A histidine partway along a helix, with leucines and isoleucines around it, marks this site on an AIG1-type G domain-containing protein from Percomorphaceae.

Target sequence: MLHLNLYFLCASGAAASPVKLSSSFEFLPPNMSELRVVLLGNSWSQRSSVGNFILEETKFNTEAEPDSCLTVSGRVKEQEIVLINTPDLLHPNIPEYRLRRNIGTCERLSDPGPHVFLLVLQPEDFTEEHKLKLCRVLNLFSHQSFDLSLVLISTPREESPGLMDKYHQHPPLKEMIRDCHYRFLWQKDLEPPELLTRLGQVVKEHDGEHLNCRFHIQTLHMKIIMMLNGKSSDDMRPHSLSESGASASALRHSSSFEFLPPNSEL

The starting minibinder has 81 residues in three helices: SEEEKIYNEFMKEHAEIAEGLEKMGNYVRKNNLTREEIKEQALIFYERLKKLVEKYKDKSHDIKELGDFALKVFKKILEEY

Co-folded model of the target and the binder:
């Protein structure tokens, strides 16, 4: 059994999900040839492990952080998944040019643009400074990057009663989740189809459109397209990034979200 | 650092090409240029980008990769036009 965790959940009475898992993965737009996901977050090893988890095979070396972004791809249930993983961009002392260079490389590797940012966050390591740096990275891609972001909260290093309550009251984490329109999942007990389903929902909320990154090389490409078509920069706005990309539950629960719900309530 | 200086110089020249494209786009909107005339202008900017990438290709691996990508996409846009 290649996916023991999935089969275990099905055998344990989570069988109410088999139709849901099948139908949820089918929520990707039918004409979409590939899903492009940019991995950001605390550590290379955690992001690489999440990438391998999504693909259900080992494509990233979790022990060898590179100097620059890497891409891998795989096919899961007839969908091509492209993952762009980053070196640690959240270091407080990262030189500005190295940050910008890596974002530019990430834009190139995700051409014609990422569909989703998957933010892999270890609560024990996610400080206010890390949050501010992550927000800066997302803004360097585009102001619209937050609308395409999903937070994956890494499993705590120690599992004890009450530890999850501490992370439910973690201000930088809660603020990041709020800024991503309450799109989040707990990694604990998560299975690959569930993560893919949630990634697909982000894509569907934006009609399968990718981000048009504004920071780097793609700005020149936008200007060439505008020149050839006789259009201004205002006429070439990305038309898939609406504010309604927040889930309906996020819109209804805006200011009352004192406690992060478990995945079963999302 | 030398890497930072090289990166900043490349990005400055790249931005000058992008500014030129914006100015030509404004000109196209105000004037009655034919499709062929517009494509001829776009090819001029393509050659400028090609020369820029050639200038920096041996100075940084990352700049070479970014420059080659920029040229590839520009060429594809022109071919589809």
């Amino acid at each position: 059994m290649l996916h023991l965790n999935l089969y275990f959940l099905c055998a344990s009475g989570a069988a109410a999900s088999p139709v849901k898992l099948s139908s949820s993965f089918e929520f990707l737009p039918p004409n979409m040839s590939e899903l492009r996901v940019v991995l950001l977050g605390n550590s290379w090893s955690q992001r690489s492990s999440v990438g391998n988890f999504i693909l259900e095979e080992t494509k990233f070396n979790t022990e060898a952080e590179p100097d620059s972004c890497l891409t891998v791809s795989g096919r899961v249930k007839e969908q091509e998944i492209v993952l762009i993983n980053t070196p640690d961009l959240l270091h407080p002392n990262i030189p500005e040019y190295r940050l910008r260079r890596n974002i530019g490389t990430c834009e190139r590797l995700s051409d014609p643009g990422p569909h989703v940012f998957l933010l892999v966050l270890q609560p024990e390591d996610f400080t206010e400074e890390h949050k501010l740096k992550l927000c800066r990275v997302l803004n360097l891609f585009s102001h619209q990057s937050f609308d395409l972001s999903l937070v994956l909260i890494s499993t705590p290093r120690e599992e004890s009663p009450g530890l999850m309550d501490k992370y439910h009251q973690h201000p930088p984490l809660k603020e990041m989740i709020r800024d991503c329109h309450y799109r989040f999942l707990w990694q604990k007990d998560l299975e690959p189809p569930e993560l893919l389903t949630r990634l697909g929902q982000v894509v569907k909320e934006h009609d399968g459109e990718h981000l048009n990154c504004r920071f780097h090389i793609q700005t020149l490409h936008m200007k060439i397209i505008m020149m050839l078509n006789g259009k201004s920069s205002d006429d070439m706005r990305p038309h898939s990034l609406s504010e309604s990309g927040a889930s309906a539950s996020a819109l209804r629960h805006s200011s009352s979200f004192e406690f992060l719900p478990p995945n079963s309530e999302l | 650092s030398e890497e930072e200086k090289i990166y900043n110089e490349f990005m400055k020249e790249h931005a000058e090409i992008a500014e030129g494209l914006e100015k030509m786009g404004n000109y196209v909107r105000k004037n009655n240029l034919t499709r062929e005339e517009i494509k001829e202008q776009a090819l001029i900017f393509y050659e400028r980008l090609k020369k820029l990438v050639e200038k920096y290709k041996d100075k940084s691996h990352d700049i070479k990769e970014l420059g080659d990508f920029a040229l590839k996409v520009f060429k594809k846009i022109l071919e589809e036009y």

Every structure and every effect on binding described here comes from a computer model's assessment of the interface, and none is measured. Each trial edits the parent, meaning the best binder so far.

## Trial 1: position 49

Binder Leu49, in helix 2, rests against target Leu220. What is the impact of changing leucine 49 to phenylalanine?

Predicted binding strength decreases, and the parent stays. The variant has no reliable placement, so its contacts are unknown, but the larger ring may crowd the target leucine.

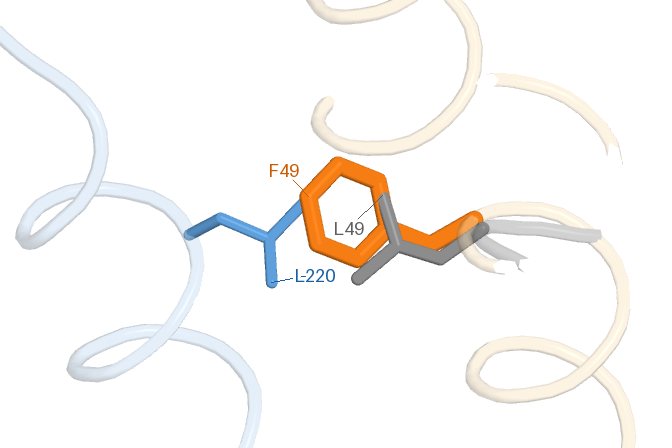
Leucine 49 to phenylalanine beside target Leu220, with the old side chain gray, the new one orange and the target blue. Here and below, any dashes link polar atoms that lie close in one sampled model; only those that persist from model to model count as bonds in the text.

## Trial 2: positions 4 and 38

Binder Glu4, in helix 1, touches target Tyr97, while Ile38, in helix 2, meets target Met227 and Leu228. After glutamate 4 to lysine and isoleucine 38 to arginine, is binding more or less avid?

More avid, the model suggests, and both edits carry forward. The binder shifts, bringing Lys4 against target Asp111 and Pro112, though near the like charge of target Arg36. Binder Arg38 hydrogen-bonds to the backbone of target Leu228, and binder Asp62 and Leu66 reach target Asn212. Either edit could drive the gain.

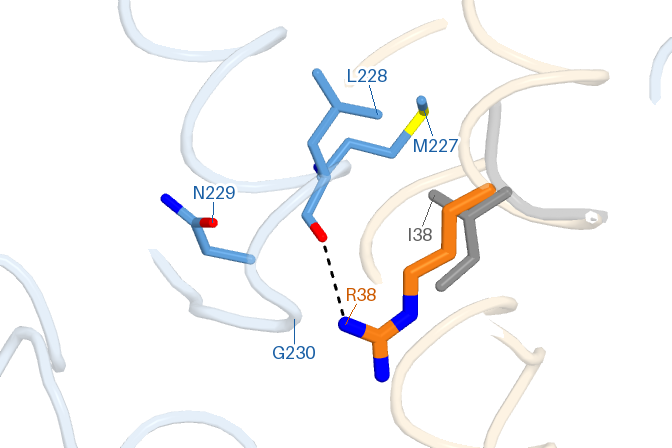
Isoleucine 38 to arginine, with target Met227, Leu228, Asn229 and Gly230.

## Trial 3: positions 39 and 69

Binder Lys39, in helix 2, grazes target Leu228, and Phe69, in helix 3, lies against target Arg214, Ile217, Gln218 and His221. Is it true, as a colleague thinks, that lysine 39 to isoleucine with phenylalanine 69 to serine weakens binding?

Yes, predicted binding is far weaker, with no dependable pose. Losing the broad aromatic surface is the likelier cause, although neither edit is tested alone.

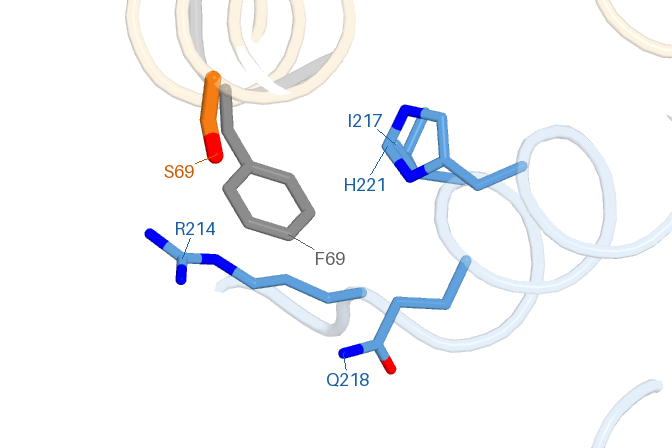
Phenylalanine 69 to serine, with target Arg214, Ile217, Gln218 and His221.

## Trial 4: positions 29 and 47

Binder Arg29, in helix 1, touches target Gly230 and Ser232, while Glu47, in helix 2, has no steady target partner. How do arginine 29 to glutamine and glutamate 47 to glutamine affect binding strength?

Computed strength decreases sharply, and the parent is kept. Both edits remove a charge, but without a trustworthy pose the contacts cannot explain the loss.

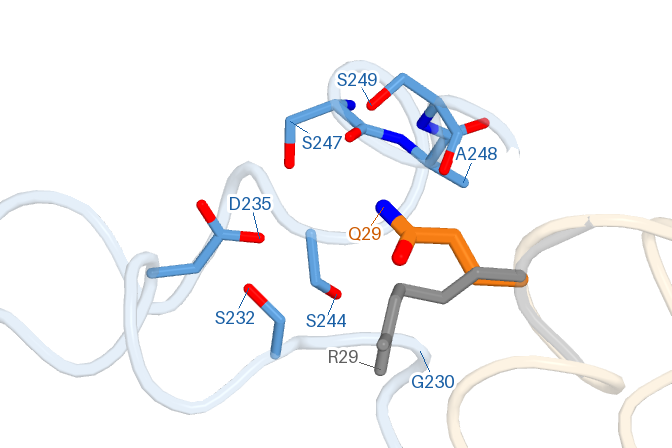
Arginine 29 to glutamine, with target residues including Gly230, Ser232 and Asp235.

## Trial 5: position 18

Binder Ala18, in helix 1, only brushes target Leu220 and Lys223. After alanine 18 to glycine, does the binder hold on more or less avidly?

More avidly, by prediction, and this variant becomes the parent. Glycine brushes the same residues, so the contacts leave the gain unexplained.

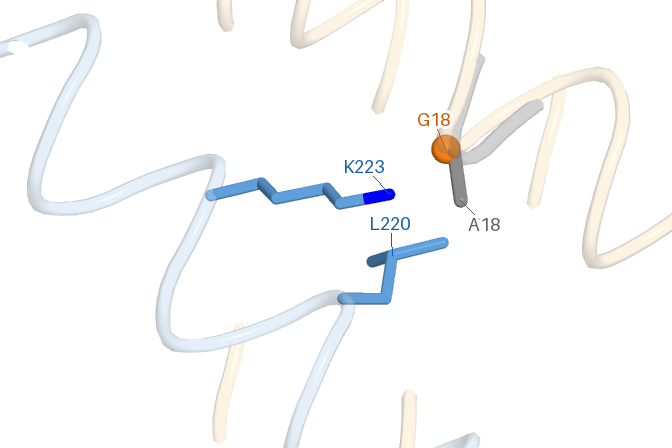
Alanine 18 to glycine, with target Leu220 and Lys223.

## Trial 6: position 81

Tyr81, the binder's last residue, leans on target Leu228 and hydrogen-bonds to its backbone. A colleague expects tyrosine 81 to phenylalanine to weaken binding. Does the model agree?

Yes, modelled binding is much poorer, and tyrosine stays. The ring still meets the leucine, but the hydrogen bond disappears. Farther off, binder Lys4 loses a salt bridge to target Glu34, and binder Asp62 trades a hydrogen bond with target His210 for one with Asn212. In this parent, the hydroxyl may help settle the whole pose.

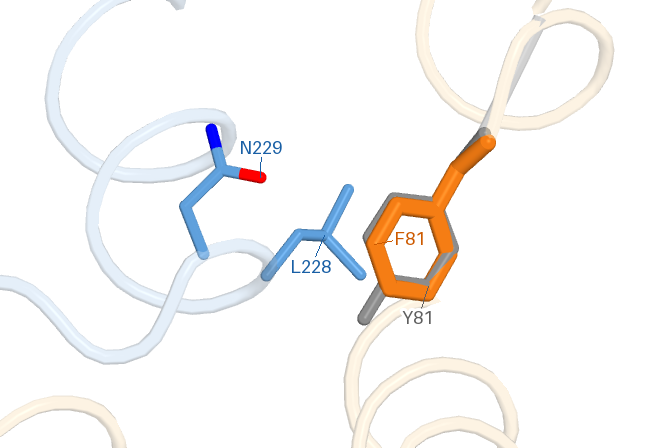
Tyrosine 81 to phenylalanine, with target Leu228 and Asn229.

## Trial 7: positions 18 and 62

Binder Gly18 skims target Leu220 and Lys223, while Asp62, in helix 3, hydrogen-bonds to target His210 and has a backbone bond with Asn212. What is the impact of glycine 18 to valine with aspartate 62 to asparagine?

Predicted strength increases greatly, and both edits are kept. Val18 now sits firmly against target Leu220 and Lys223, and Asn62 retains the earlier bonds while adding one to target Asn212. Fuller nonpolar packing may help, as may an amide that both donates and accepts hydrogen bonds, but their shares cannot be separated.

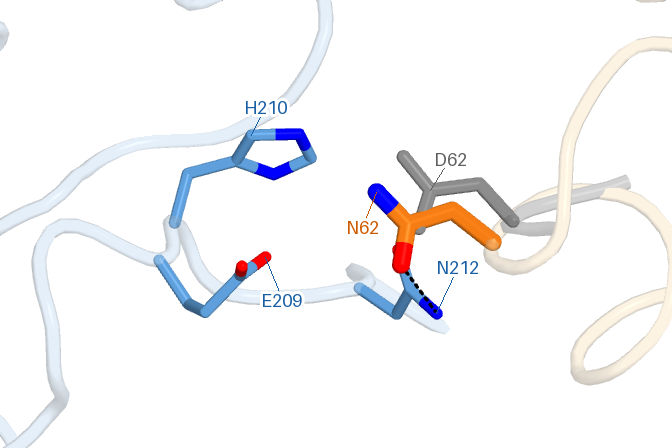
Aspartate 62 to asparagine, with target Glu209, His210 and Asn212.

## Trial 8: position 21

Binder Leu21, in helix 1, nestles against target Lys223 and Ile224. After leucine 21 to aspartate, is binding more or less avid?

Far less avid, the prediction says, and no convincing arrangement emerges. Despite the nearby lysine, burying a carboxylate against isoleucine probably costs too much in lost hydration and packing.

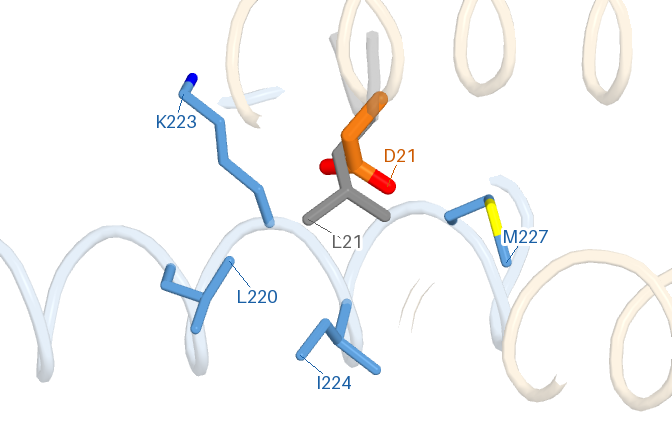
Leucine 21 to aspartate, with target Leu220, Lys223, Ile224 and Met227.

## Trial 9: positions 21, 62 and 70

Binder Leu21 meets target Lys223 and Ile224, and Asn62 bonds to target His210 and Asn212. Binder Ala70, in helix 3, touches target Ile217 and has a backbone hydrogen bond with His221. Do leucine 21 to tyrosine, asparagine 62 to aspartate and alanine 70 to serine weaken binding, as a colleague suspects?

Yes, computed binding is far poorer and the placement uncertain. A bulky ring, a restored charge or a hydroxyl beside isoleucine could each be responsible.

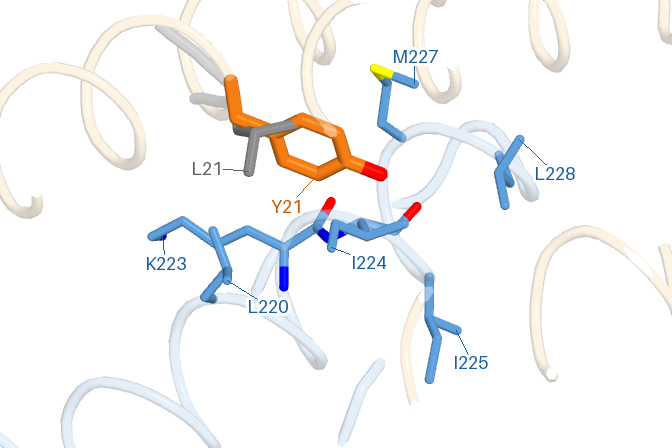
Leucine 21 to tyrosine, with target residues including Leu220, Lys223, Ile224 and Met227.

## Trial 10: positions 38 and 61

Binder Arg38 touches target Leu228 and bonds to its backbone, while His61, in helix 3, makes no lasting contact. What do arginine 38 to tyrosine and histidine 61 to arginine do to binding strength?

Predicted strength falls steeply, and the complex is poorly defined. A rigid ring may be unable to reproduce arginine's reach to the backbone, though the other edit may contribute.

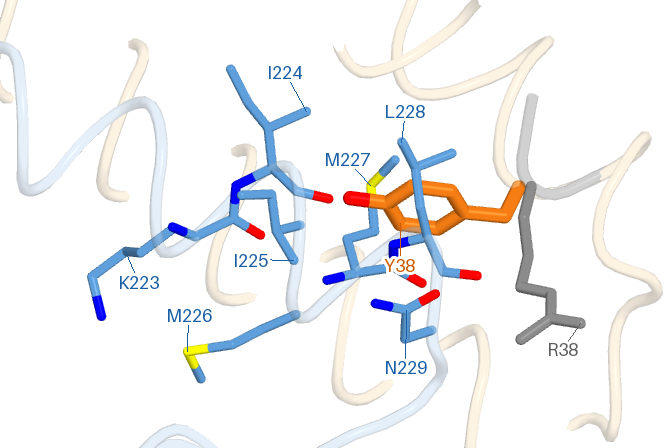
Arginine 38 to tyrosine, with target Lys223 through Asn229.

## Trial 11: positions 73 and 81

Binder Val73, in helix 3, touches target His221, and Tyr81 lies on target Leu228, bonded to its backbone. After valine 73 to leucine and tyrosine 81 to arginine, is binding more or less avid?

Apparently neither: modelled binding looks about the same, and the parent stays. Both side chains keep their partners. The hydrogen bond is lost, but binder Leu21 and Leu66 gain contact with target Met227 and Ile217, respectively, which may compensate.

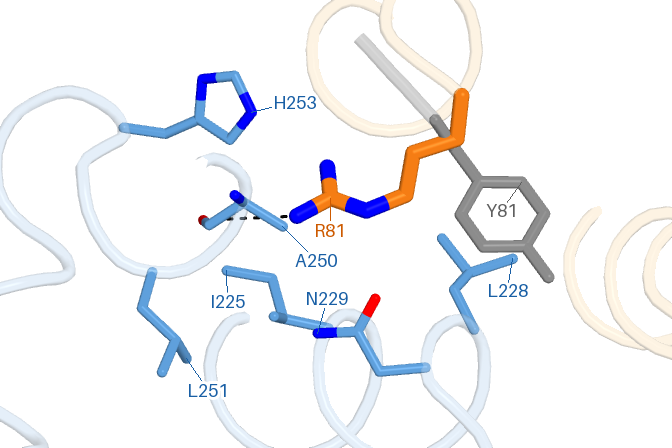
Tyrosine 81 to arginine, with target residues including Ile225, Leu228 and Asn229.

## Trial 12: positions 73 and 81 again

Binder Val73 and Tyr81 still meet target His221 and Leu228. Is a colleague justified in expecting poorer binding from valine 73 to proline with tyrosine 81 to lysine?

Yes, predicted binding is weaker. Pro73 still touches the histidine, but Lys81 finds no steady partner. That lost contact may matter, as may proline's tendency to distort a helix.

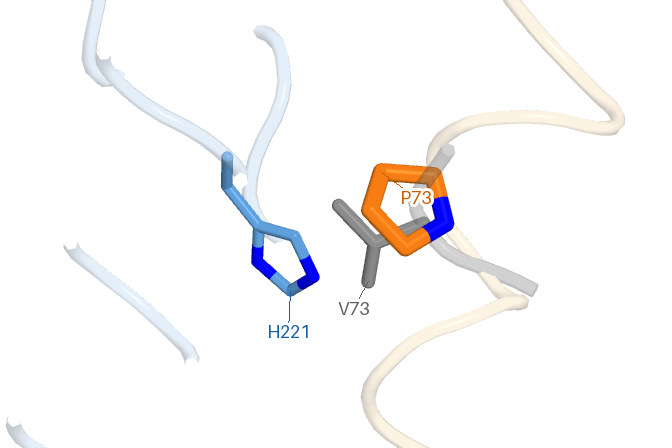
Valine 73 to proline, with target His221.

## Trial 13: position 4

Binder Lys4 forms a salt bridge with target Glu34 and lies along target Asp111 and Pro112. What is the impact of lysine 4 to tryptophan?

Computed binding strength decreases greatly, leaving no credible pose. This acidic patch probably suits a flexible, positive side chain better than a bulky, neutral one.

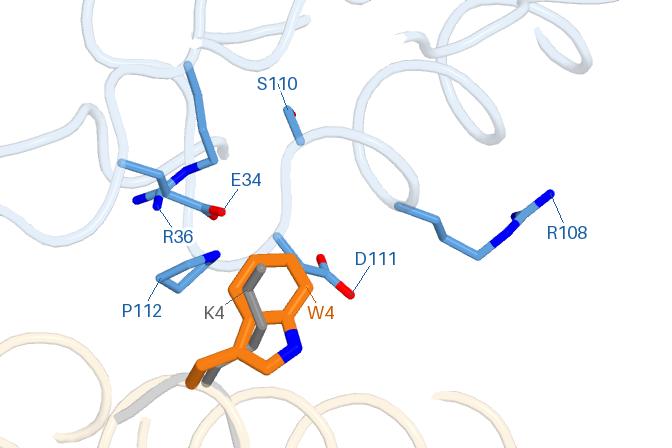
Lysine 4 to tryptophan, with target residues including Glu34, Arg36, Asp111 and Pro112.

## Trial 14: positions 38, 69 and 78

Binder Arg38 bonds to target Leu228, which binder Leu78, in helix 3, just grazes. Binder Phe69 covers target Arg214, Ile217 and His221. After arginine 38 to tyrosine, phenylalanine 69 to tyrosine and leucine 78 to glutamine, is binding more or less avid?

Much less avid, according to the model, which cannot place the binder securely. Tyr38 also appears in trial 10, making it a suspect, but neither trial isolates it.

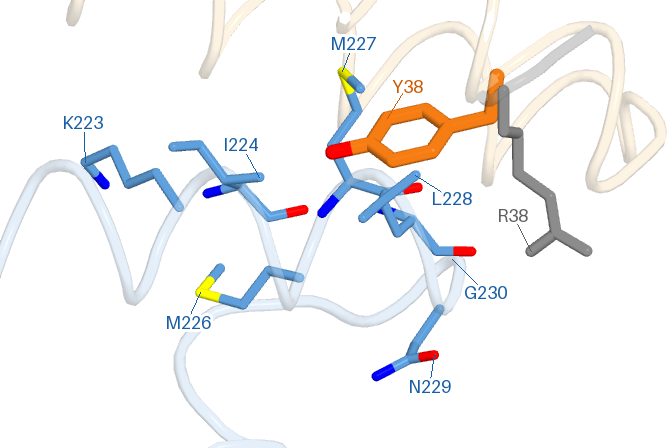
Arginine 38 to tyrosine, with target residues including Met227, Leu228 and Asn229.

## Trial 15: positions 3 and 24

In binder helix 1, Glu3 touches target Pro112 and hydrogen-bonds to target His210, while Met24 meets target Met227. A colleague thinks glutamate 3 to isoleucine with methionine 24 to phenylalanine binds more poorly. Is that so?

Yes, predicted binding is far weaker, and the pose is unreliable. Isoleucine's side chain cannot hydrogen-bond, and phenylalanine may fit less readily than flexible methionine, so either could explain it.

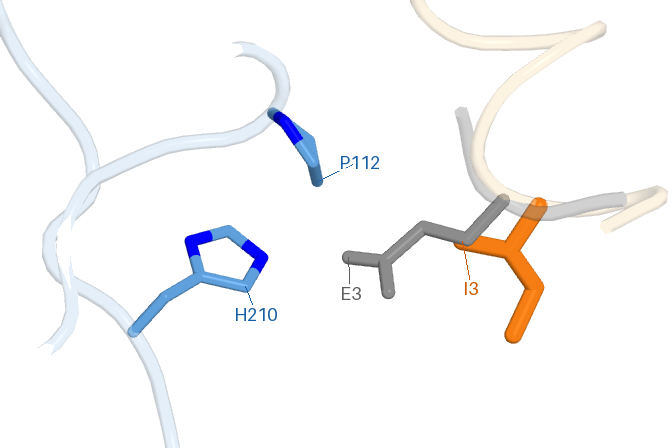
Glutamate 3 to isoleucine, with target Pro112 and His210.

## Trial 16: position 69

Binder Phe69 spans target Arg214, Ile217 and His221. How does phenylalanine 69 to glutamine affect binding strength?

Modelled strength drops sharply, and the parent stays. Of those partners, glutamine keeps only Ile217. The binder shifts, its Glu3 and Lys4 leave target Pro112, and Glu3 loses its bond to target His210. This lone edit suggests that the aromatic ring helps position the whole binder.

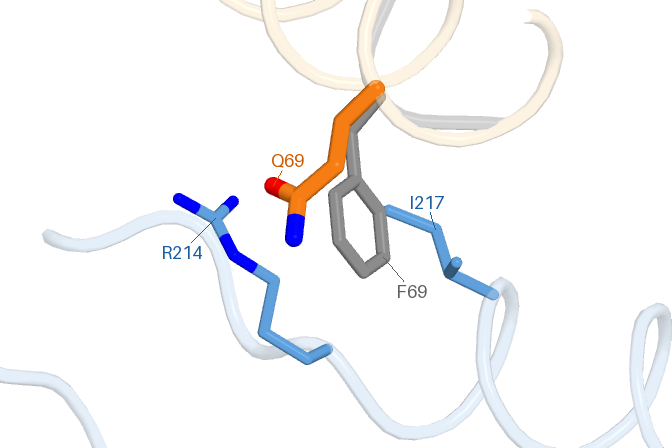
Phenylalanine 69 to glutamine, with target Arg214 and Ile217.

## Trial 17: positions 21, 69 and 81

Binder Leu21 touches target Lys223 and Ile224, Phe69 spans target Arg214, Ile217 and His221, and Tyr81 bonds to target Leu228. After leucine 21 to valine, phenylalanine 69 to tyrosine and tyrosine 81 to phenylalanine, is binding more or less avid?

More avid, by prediction, and all three edits are kept. Val21 adds contact with target Leu220 and Met227. Tyr69 keeps the ring's contacts and hydrogen-bonds to target Gln218, while Phe81 rests on the leucine without a hydrogen bond. Since Phe81 alone does badly in an earlier parent, other changes may offset its cost, but no single edit can be credited.

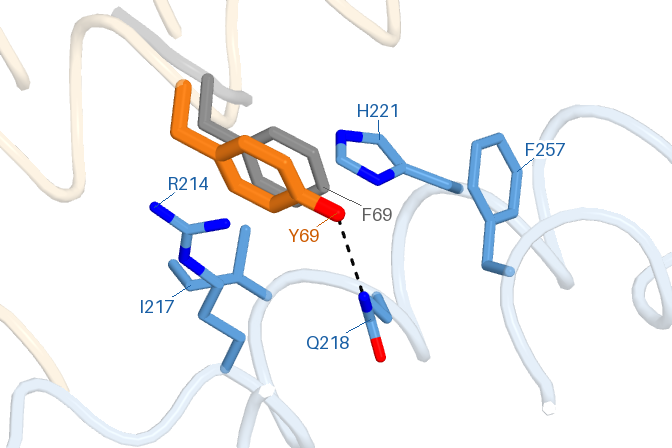
Phenylalanine 69 to tyrosine, with target residues including Arg214, Ile217, Gln218 and His221.

## What this target wants

The trial 17 design is the best overall, with a confident modelled interface and far better predicted binding than the start: SEEKKIYNEFMKEHAEIVEGVEKMGNYVRKNNLTREERKEQALIFYERLKKLVEKYKDKSHNIKELGDYALKVFKKILEEF

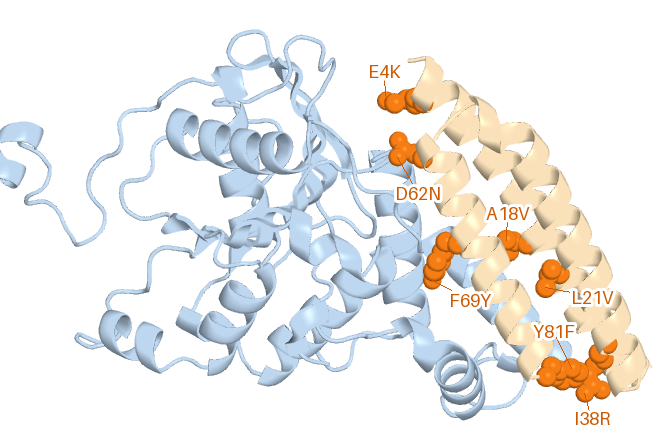
The whole final complex, with the target pale blue, the binder pale orange and side chains that differ from the start as orange spheres.

This binder carries forward Lys4, Val18, Val21, Arg38, Asn62, Tyr69 and Phe81.

The predictions favor a nonpolar face along the target helix from Ile217 to Leu228. Binder position 69 wants an aromatic ring against target Arg214, Ile217 and His221, with tyrosine also reaching target Gln218. Compact aliphatic side chains at binder positions 18 and 21, and leucine at 49, suit the surface around target Leu220.

At the edges, the predictions favor matched polar groups: binder Lys4 for target Glu34, binder Asn62 for target His210 and Asn212, and binder Arg38 for the backbone of target Leu228. Support for the last two comes only from combined edits. Binder position 81 seems to need contact with that leucine, while the value of its hydrogen bond depends on the surrounding design.

The clearest things to avoid in the binder, by these predictions, are a negative charge at 21, loss of the ring at 69, and added aromatic bulk at 4 or 49. Tyrosine at 21 or 38 and proline at 73 are also suspect, though each appears only alongside other edits.